The binder covered a surface of the potassium efflux system KefA from Bacteroidales (the sequence may represent one domain) formed by a short helix, neighboring strands and a proline-rich loop. All structures were computed, and every reported effect on binding came from calculation, not experiment.

Target sequence: MFSATSFPGLVILLDSSVKVGDIINLGGMVCQVKEIKMRTTCVITRDDKIIILPNSQLTRQELINWSHNTQVSRFDVSVGASYKADMETVCRLMIEAAKMQPEVLPHPNPFVRLNEFEAHAVHYTVYFWCNNLFRVENIKSDIRKNIFRLFKQNNIDIPLPQRVIHYAENNDKKNEI

Starting binder sequence: SKVAEILPEMVALYAALVDALPDLDEDERNEMSEKVYNLGLAKLRKNGITDPAVQQRFLRRLSTRMGEIAEERAQ

The 75-residue minibinder began with its second helix lying across target Q71, V72 and W129, and its third running along the target loop from P102 to H107. Its first helix contributed a hydrogen bond from Y14 to target H107. Each variant was made from, and compared with, the incumbent, meaning the best design so far. All changes were to the binder.

## Variant 1: L17A and K35R

The L17A and K35R mutations were predicted to leave affinity about the same. In helix 1, L17 had made no steady contact, and alanine only grazed target L10. In helix 2, K35 had rested against target W66, whereas arginine, in a shifted pose, merely brushed target D15. The W66 contact therefore appeared dispensable. The starting design remained the incumbent.

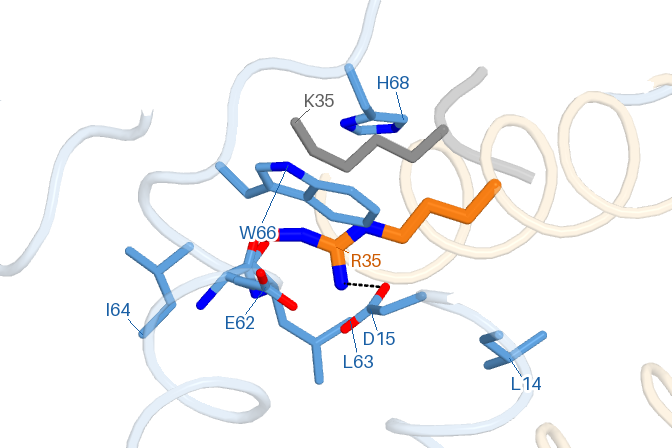
K35R near target D15 and W66, with the old side chain in gray, the new one in orange and target residues in blue. Throughout, dashed lines are the polar contacts of just the one model drawn; the text follows the consensus of the predictions, so the two can differ.

## Variant 2: Y37R and R45E

Y37R with R45E merited a look because the pair sharply impaired predicted binding. The variant could not be placed reliably on the target. Both positions lay in helix 2, where Y37 had lain against target V72, L105 and H107 and hydrogen-bonded to the H107 backbone, while R45 had bonded to target Q71. A flexible, charged arginine would plausibly be a poor substitute for a ring on that largely nonpolar patch.

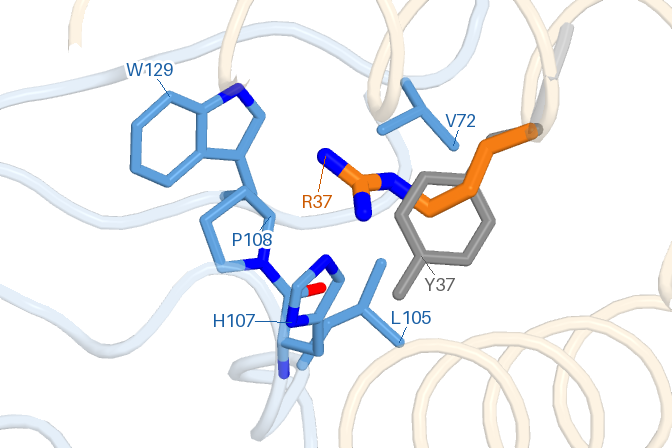
Y37R laid onto the earlier design's pose, beside target V72, L105 and H107.

## Variant 3: L39V and L59Y

With L39V and L59Y installed, the design was expected to be a far inferior binder. Valine 39, in helix 2, gained a contact with target D15. Tyrosine 59, in helix 3, touched target V72 and N131 as leucine had, but the pose moved, and binder N38, L41 and R45 lost their original interactions with target Q71. The larger ring may have pushed the binder out of register, although its effect was not isolated.

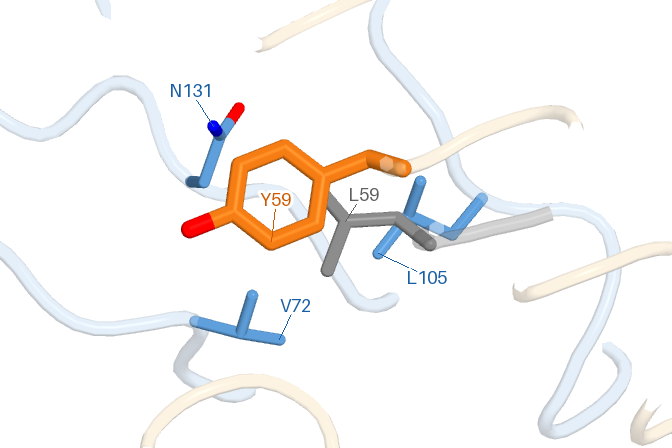
L59Y beside target V72, L105 and N131.

## Variant 4: M10W and E34D

The variant carrying M10W and E34D was computed to bind much more weakly than the incumbent. Position 10, in helix 1, had no steady target contact with either side chain. E34, in helix 2, had lain against target V72 and W129; the shorter aspartate hydrogen-bonded to W129 but gave up that packing. Binder Q55 also lost its bond to target Q71. Reduced coverage of V72 may have mattered, as may a bulky tryptophan disturbing the binder's own fold.

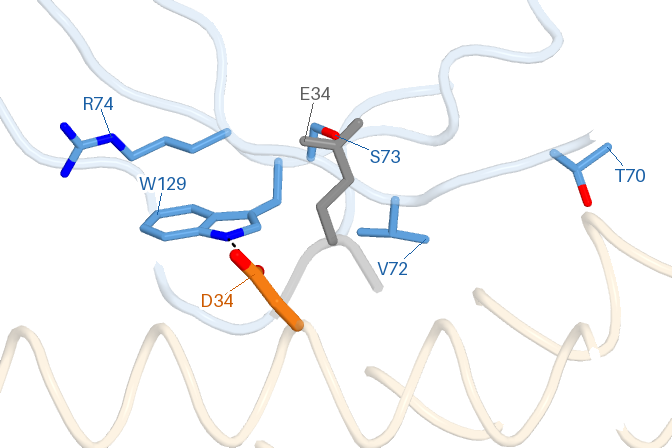
E34D beside target V72 and W129.

## Variant 5: A20F and E34H

A20F and E34H together greatly weakened predicted binding. Phenylalanine 20, in helix 1, turned a marginal contact with target F7 into a firm one. Histidine 34 bonded to the backbone of target V72 in place of glutamate's packing against V72 and W129. The pose shifted, and binder R45 and Q55 both released target Q71. The new contacts apparently did not offset these disturbances.

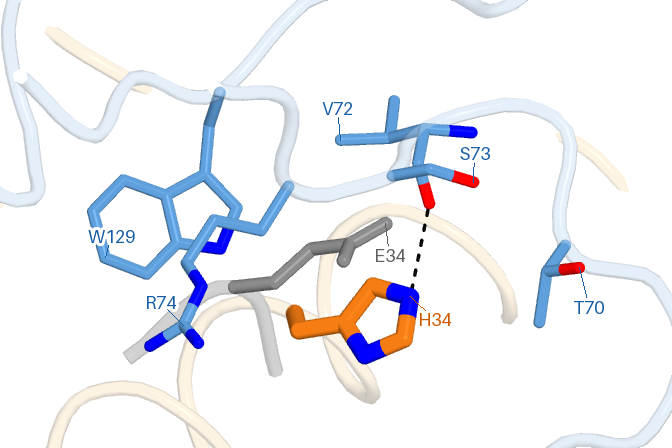
E34H beside target V72, S73 and W129.

## Variant 6: R45L and K46R

The R45L and K46R mutations spared modelled affinity. In helix 2, leucine 45 could not hydrogen-bond to target Q71 and only skimmed it. Arginine 46, though still positive, lost the salt bridge to target D15 and the bond to S16 that lysine had made. Binder Q55 also let go of Q71, so these polar links seemed to contribute little. The incumbent was unchanged.

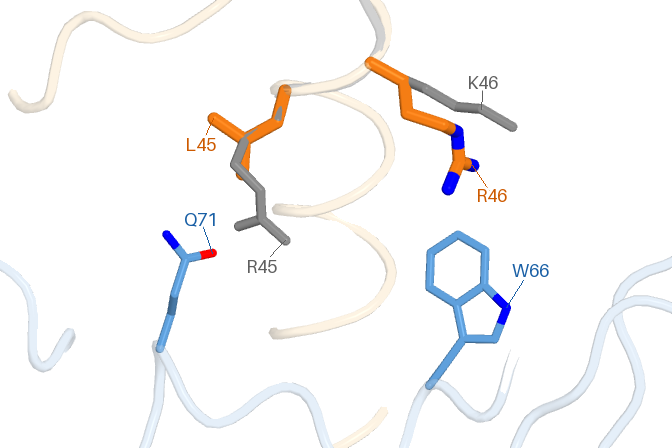
K46R and R45L near target W66 and Q71, with the old binder laid onto the new pose.

## Variant 7: E34Y and Y37F

E34Y with Y37F was of interest because it severely impaired computed binding. Tyrosine 34 contacted target V72 and S73 but not W129. Phenylalanine 37 kept the nonpolar contacts and added target P108, yet without a hydroxyl it could not bond to the target H107 backbone. The hydrogen bonds to target Q71 were lost as well. Either the missing hydroxyl or the ring at 34 could have been responsible.

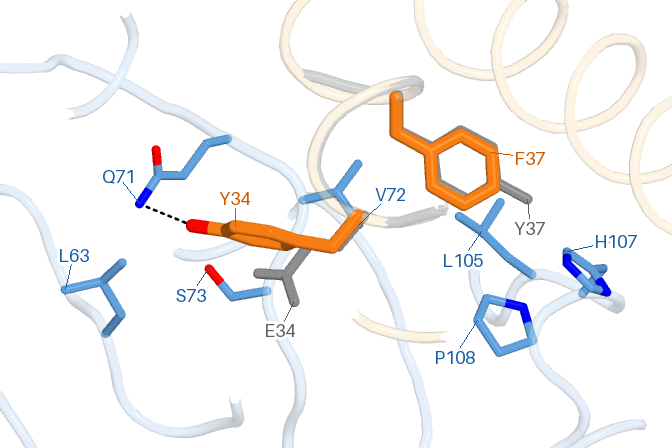
Y37F and E34Y near target V72, S73, H107 and P108, with the old binder laid onto the new pose.

## Variant 8: K35E and Q56K

With K35E and Q56K in place, the model predicted a much poorer binder. Position 35 reversed its charge and moved from target W66 to F7 and P8. In helix 3, lysine 56 gave up glutamine's contact with target F134 and only grazed P102 and E103. Binder helix 1 gained contacts with target L10 and L14 while the hydrogen bonds to target Q71 broke, suggesting a less favorable seating.

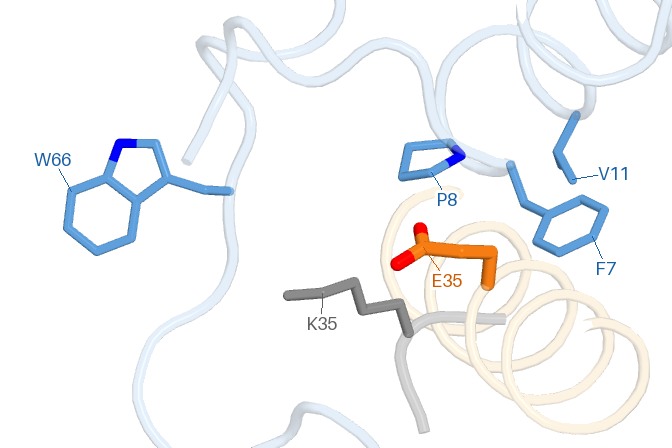
K35E near target F7, P8 and W66.

## Variant 9: Q56E and L59M

For the Q56E and L59M variant, predicted binding was weaker than the incumbent's. Glutamate 56 lost target F134 and found no steady partner. Methionine 59 still reached target N131 but no longer V72, and contacts around target Q71 rearranged. Branched leucine may have filled this site better than a linear side chain, although the loss at 56 offered another explanation.

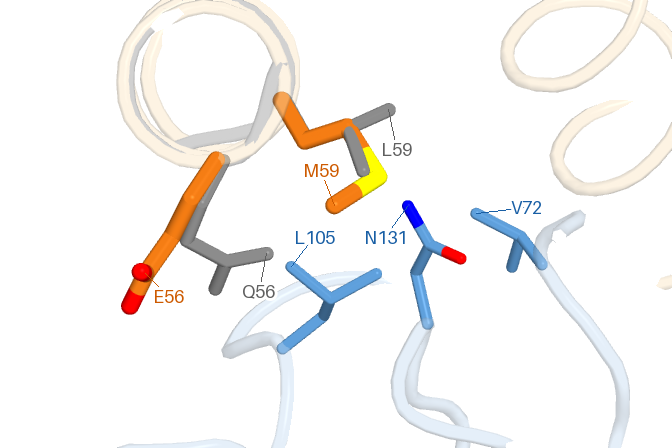
L59M and Q56E near target V72, L105 and N131, with the old binder laid onto the new pose.

## Variant 10: A16Y and S63R

A16Y and S63R weakened modelled binding drastically. No dependable complex emerged. A16, in helix 1, had made no steady contact, whereas S63, in helix 3, had nestled against target P106 and bonded to the H107 backbone. So close an approach probably left no room for arginine, though the added tyrosine could also have interfered.

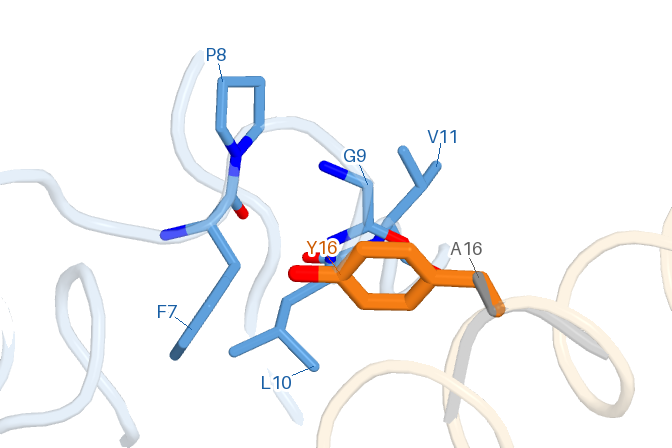
A16Y laid onto the earlier design's pose, near target F7, P8 and L10.

## Variant 11: R45E and Q55L

The R45E and Q55L mutations left predicted affinity essentially unchanged. Each removed a hydrogen bond to target Q71: glutamate 45 hardly reached that residue, and leucine 55, in helix 3, lightly touched target L133. Because R45E was tolerated here, Y37R became the likelier cause of the loss in variant 2. The starting design stayed the incumbent.

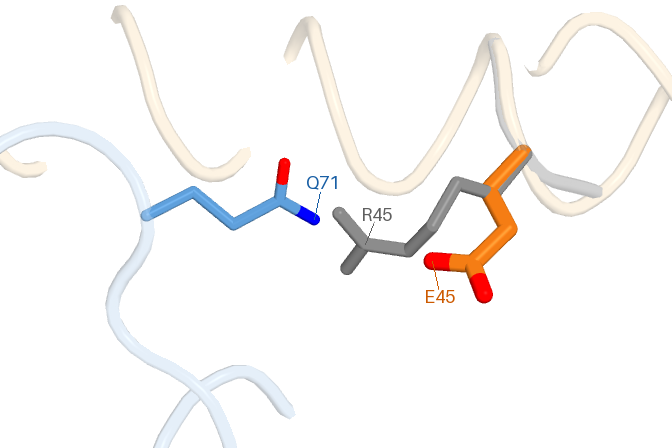
R45E near target Q71, with the old binder laid onto the new pose.

## Variant 12: K35I and R60K

K35I with R60K was informative because it barely moved computed binding. Isoleucine 35 preserved the contact with target W66 without a charge. In helix 3, R60 had bonded to the backbone of target P102 and V104 and leaned on P106; lysine kept only the P102 bond. Arginine's fuller network thus seemed unnecessary. Neither change was carried forward.

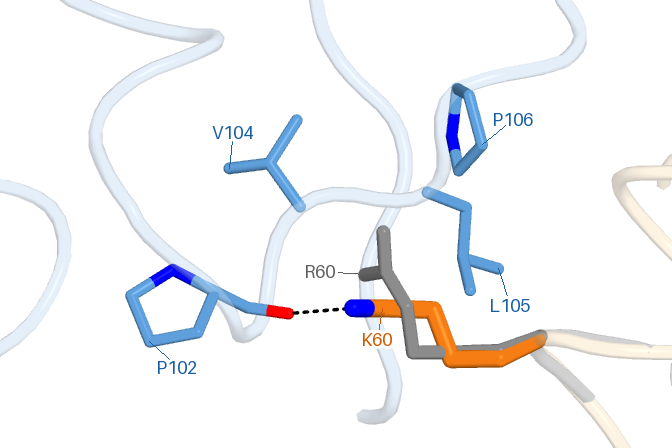
R60K near target P102, V104 and P106, with the old binder laid onto the new pose.

## Variant 13: R45K and R60M

With R45K and R60M installed, the design was predicted to be a superior binder. Lysine 45 left target Q71 and bonded to the backbone of H68 and T70. Methionine 60 traded backbone hydrogen bonds for nonpolar contact with target L105 and P106, which may have suited those side chains while avoiding the cost of stripping water from a charge. Binder E34 gained a bond to target W129, and Q55 lost its bond to target Q71. The two changes were not tested separately, and this variant became the incumbent.

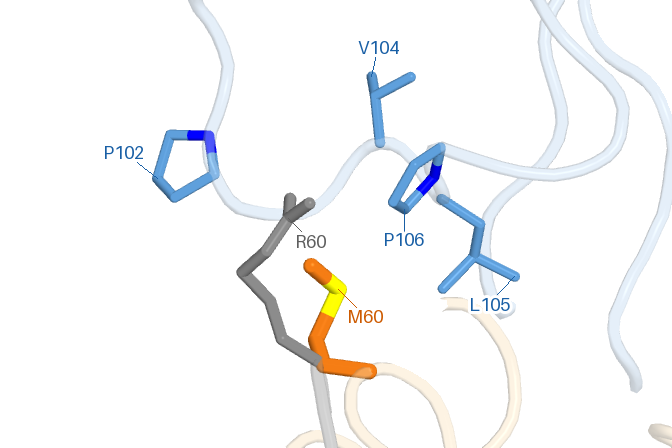
R60M beside target P102, V104, L105 and P106.

## Variant 14: S63R and G67A

The S63R and G67A variant was expected to bind far more weakly than the new incumbent. Its position on the target was left uncertain. In helix 3, S63 had fitted against target L105 and P106 while bonding to the H107 backbone, and G67 had just reached H107. Arginine at 63 had now given this result with two different partners, strengthening the inference that it crowded the loop.

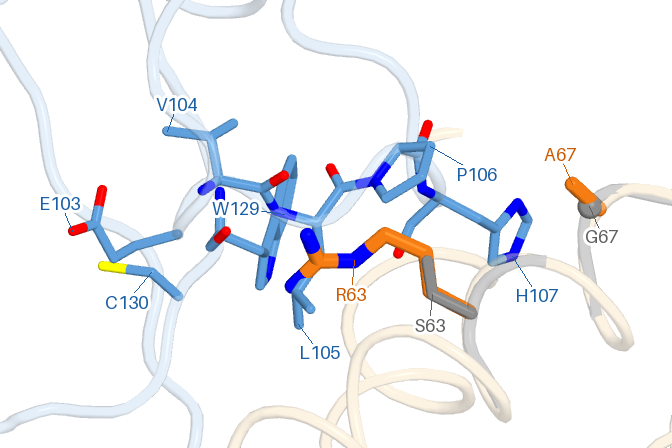
S63R and G67A laid onto the earlier design's pose, beside target L105, P106 and H107.

## Variant 15: N30S and L59Y

N30S and L59Y markedly weakened predicted binding. In helix 2, the shorter serine 30 retained target W129 but lost P108. Tyrosine 59 kept target V72 and N131 and also reached T70, bonding to its backbone. Binder Q55 and Q56 gained hydrogen bonds, but N38 lost its packing against target V72. As in variant 3, tyrosine at 59 accompanied a displaced pose, consistent with its being too large.

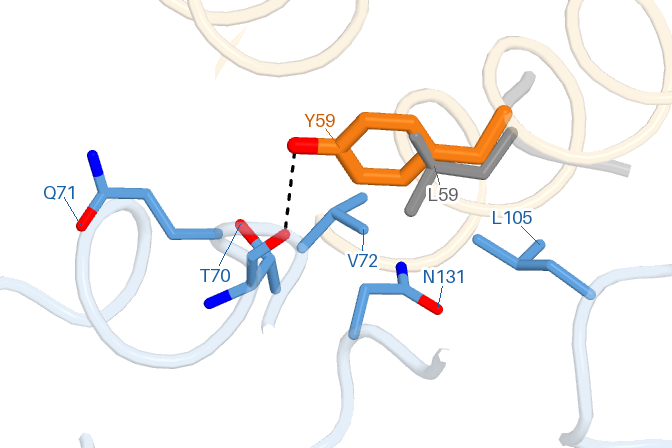
L59Y beside target T70, V72 and N131.

## Variant 16: E34L and P52L

The E34L and P52L mutations roughly preserved modelled affinity. Leucine 34 contacted target V72 and S73 but lost both the packing and the hydrogen bond with W129. In helix 3, leucine 52 reached target I23 and L133, where proline had made no steady contact, and binder K45 and Q55 bonded to target T70. These gains may have balanced a loss at 34, or leucine may simply have covered V72 adequately. The incumbent stood.

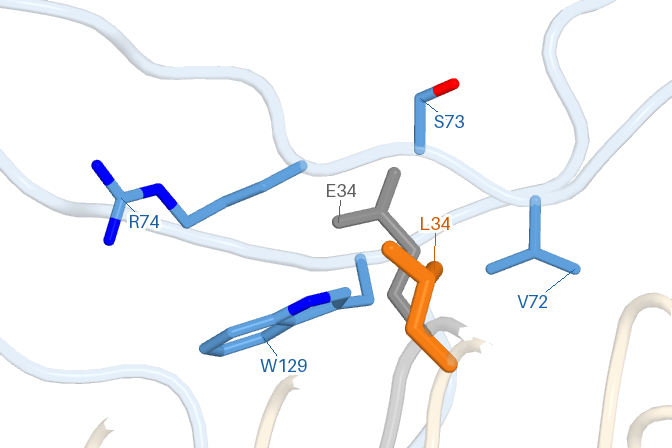
E34L beside target V72, S73 and W129.

## Variant 17: D25S and Q55R

D25S with Q55R deserved a look because it improved predicted binding. Position 25, in a binder loop, made no steady target contact before or after. Q55 had only grazed target N131, whereas the longer arginine bonded to the backbone of target S67 and T70 and lay against H68. Binder K45 gained a bond to target N69, and T50 a contact with target H68. A positive group suits the exposed carbonyls at a helix end, so Q55R was the likelier contributor, although it was not isolated. Both changes were kept.

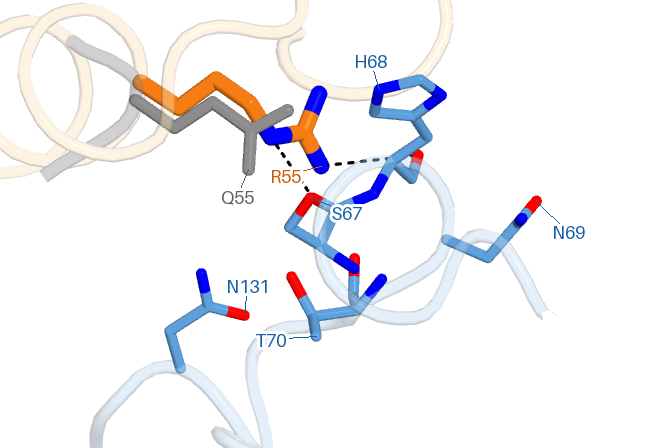
Q55R beside target S67, H68, N69 and T70.

## The resulting design

Variant 17 was the best design overall, carrying D25S, R45K, Q55R and R60M. It was predicted to bind far better than the starting design, with a confidently modelled interface.

Final binder sequence: SKVAEILPEMVALYAALVDALPDLSEDERNEMSEKVYNLGLAKLKKNGITDPAVRQRFLMRLSTRMGEIAEERAQ

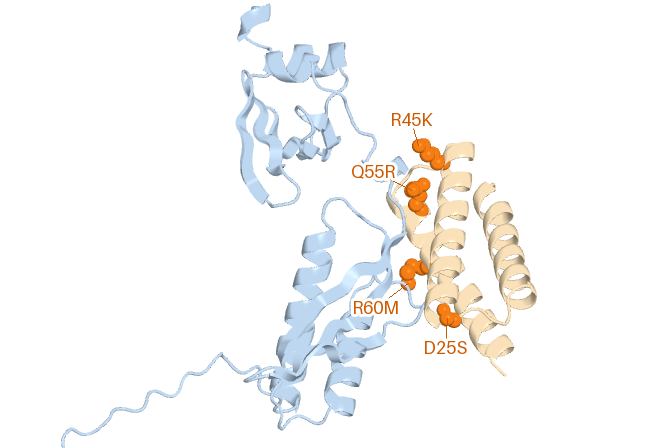
The final complex, with the target in pale blue, the binder in pale orange and side chains that differ from the start as orange spheres.

## What the predictions favored

The predictions favored a close fit over target V72 and the L105 to P108 loop. Binder Y37 supplied a ring and a hydrogen bond, L59 a medium-sized branched side chain, and S63 a small polar one that reached the loop backbone. Binder Y14, S33 and M66 surrounded target H107, and D27 paired with target R113, though none of these was varied. At binder position 34, glutamate served, and leucine was tolerated alongside P52L.

The improved designs placed nonpolar methionine at binder position 60, against target L105 and P106, and positive side chains at 45 and 55, hydrogen-bonding to the target's S67 to T70 segment. The original links from binder 45 and 55 to target Q71, and from 46 to target D15, appeared expendable.

Since changes always came in pairs, the cautions remained inferences. The predictions argued most consistently against arginine at binder position 63 and tyrosine at 59, and more tentatively against replacing Y37, placing aspartate or a ring at 34, or introducing a charge at 56.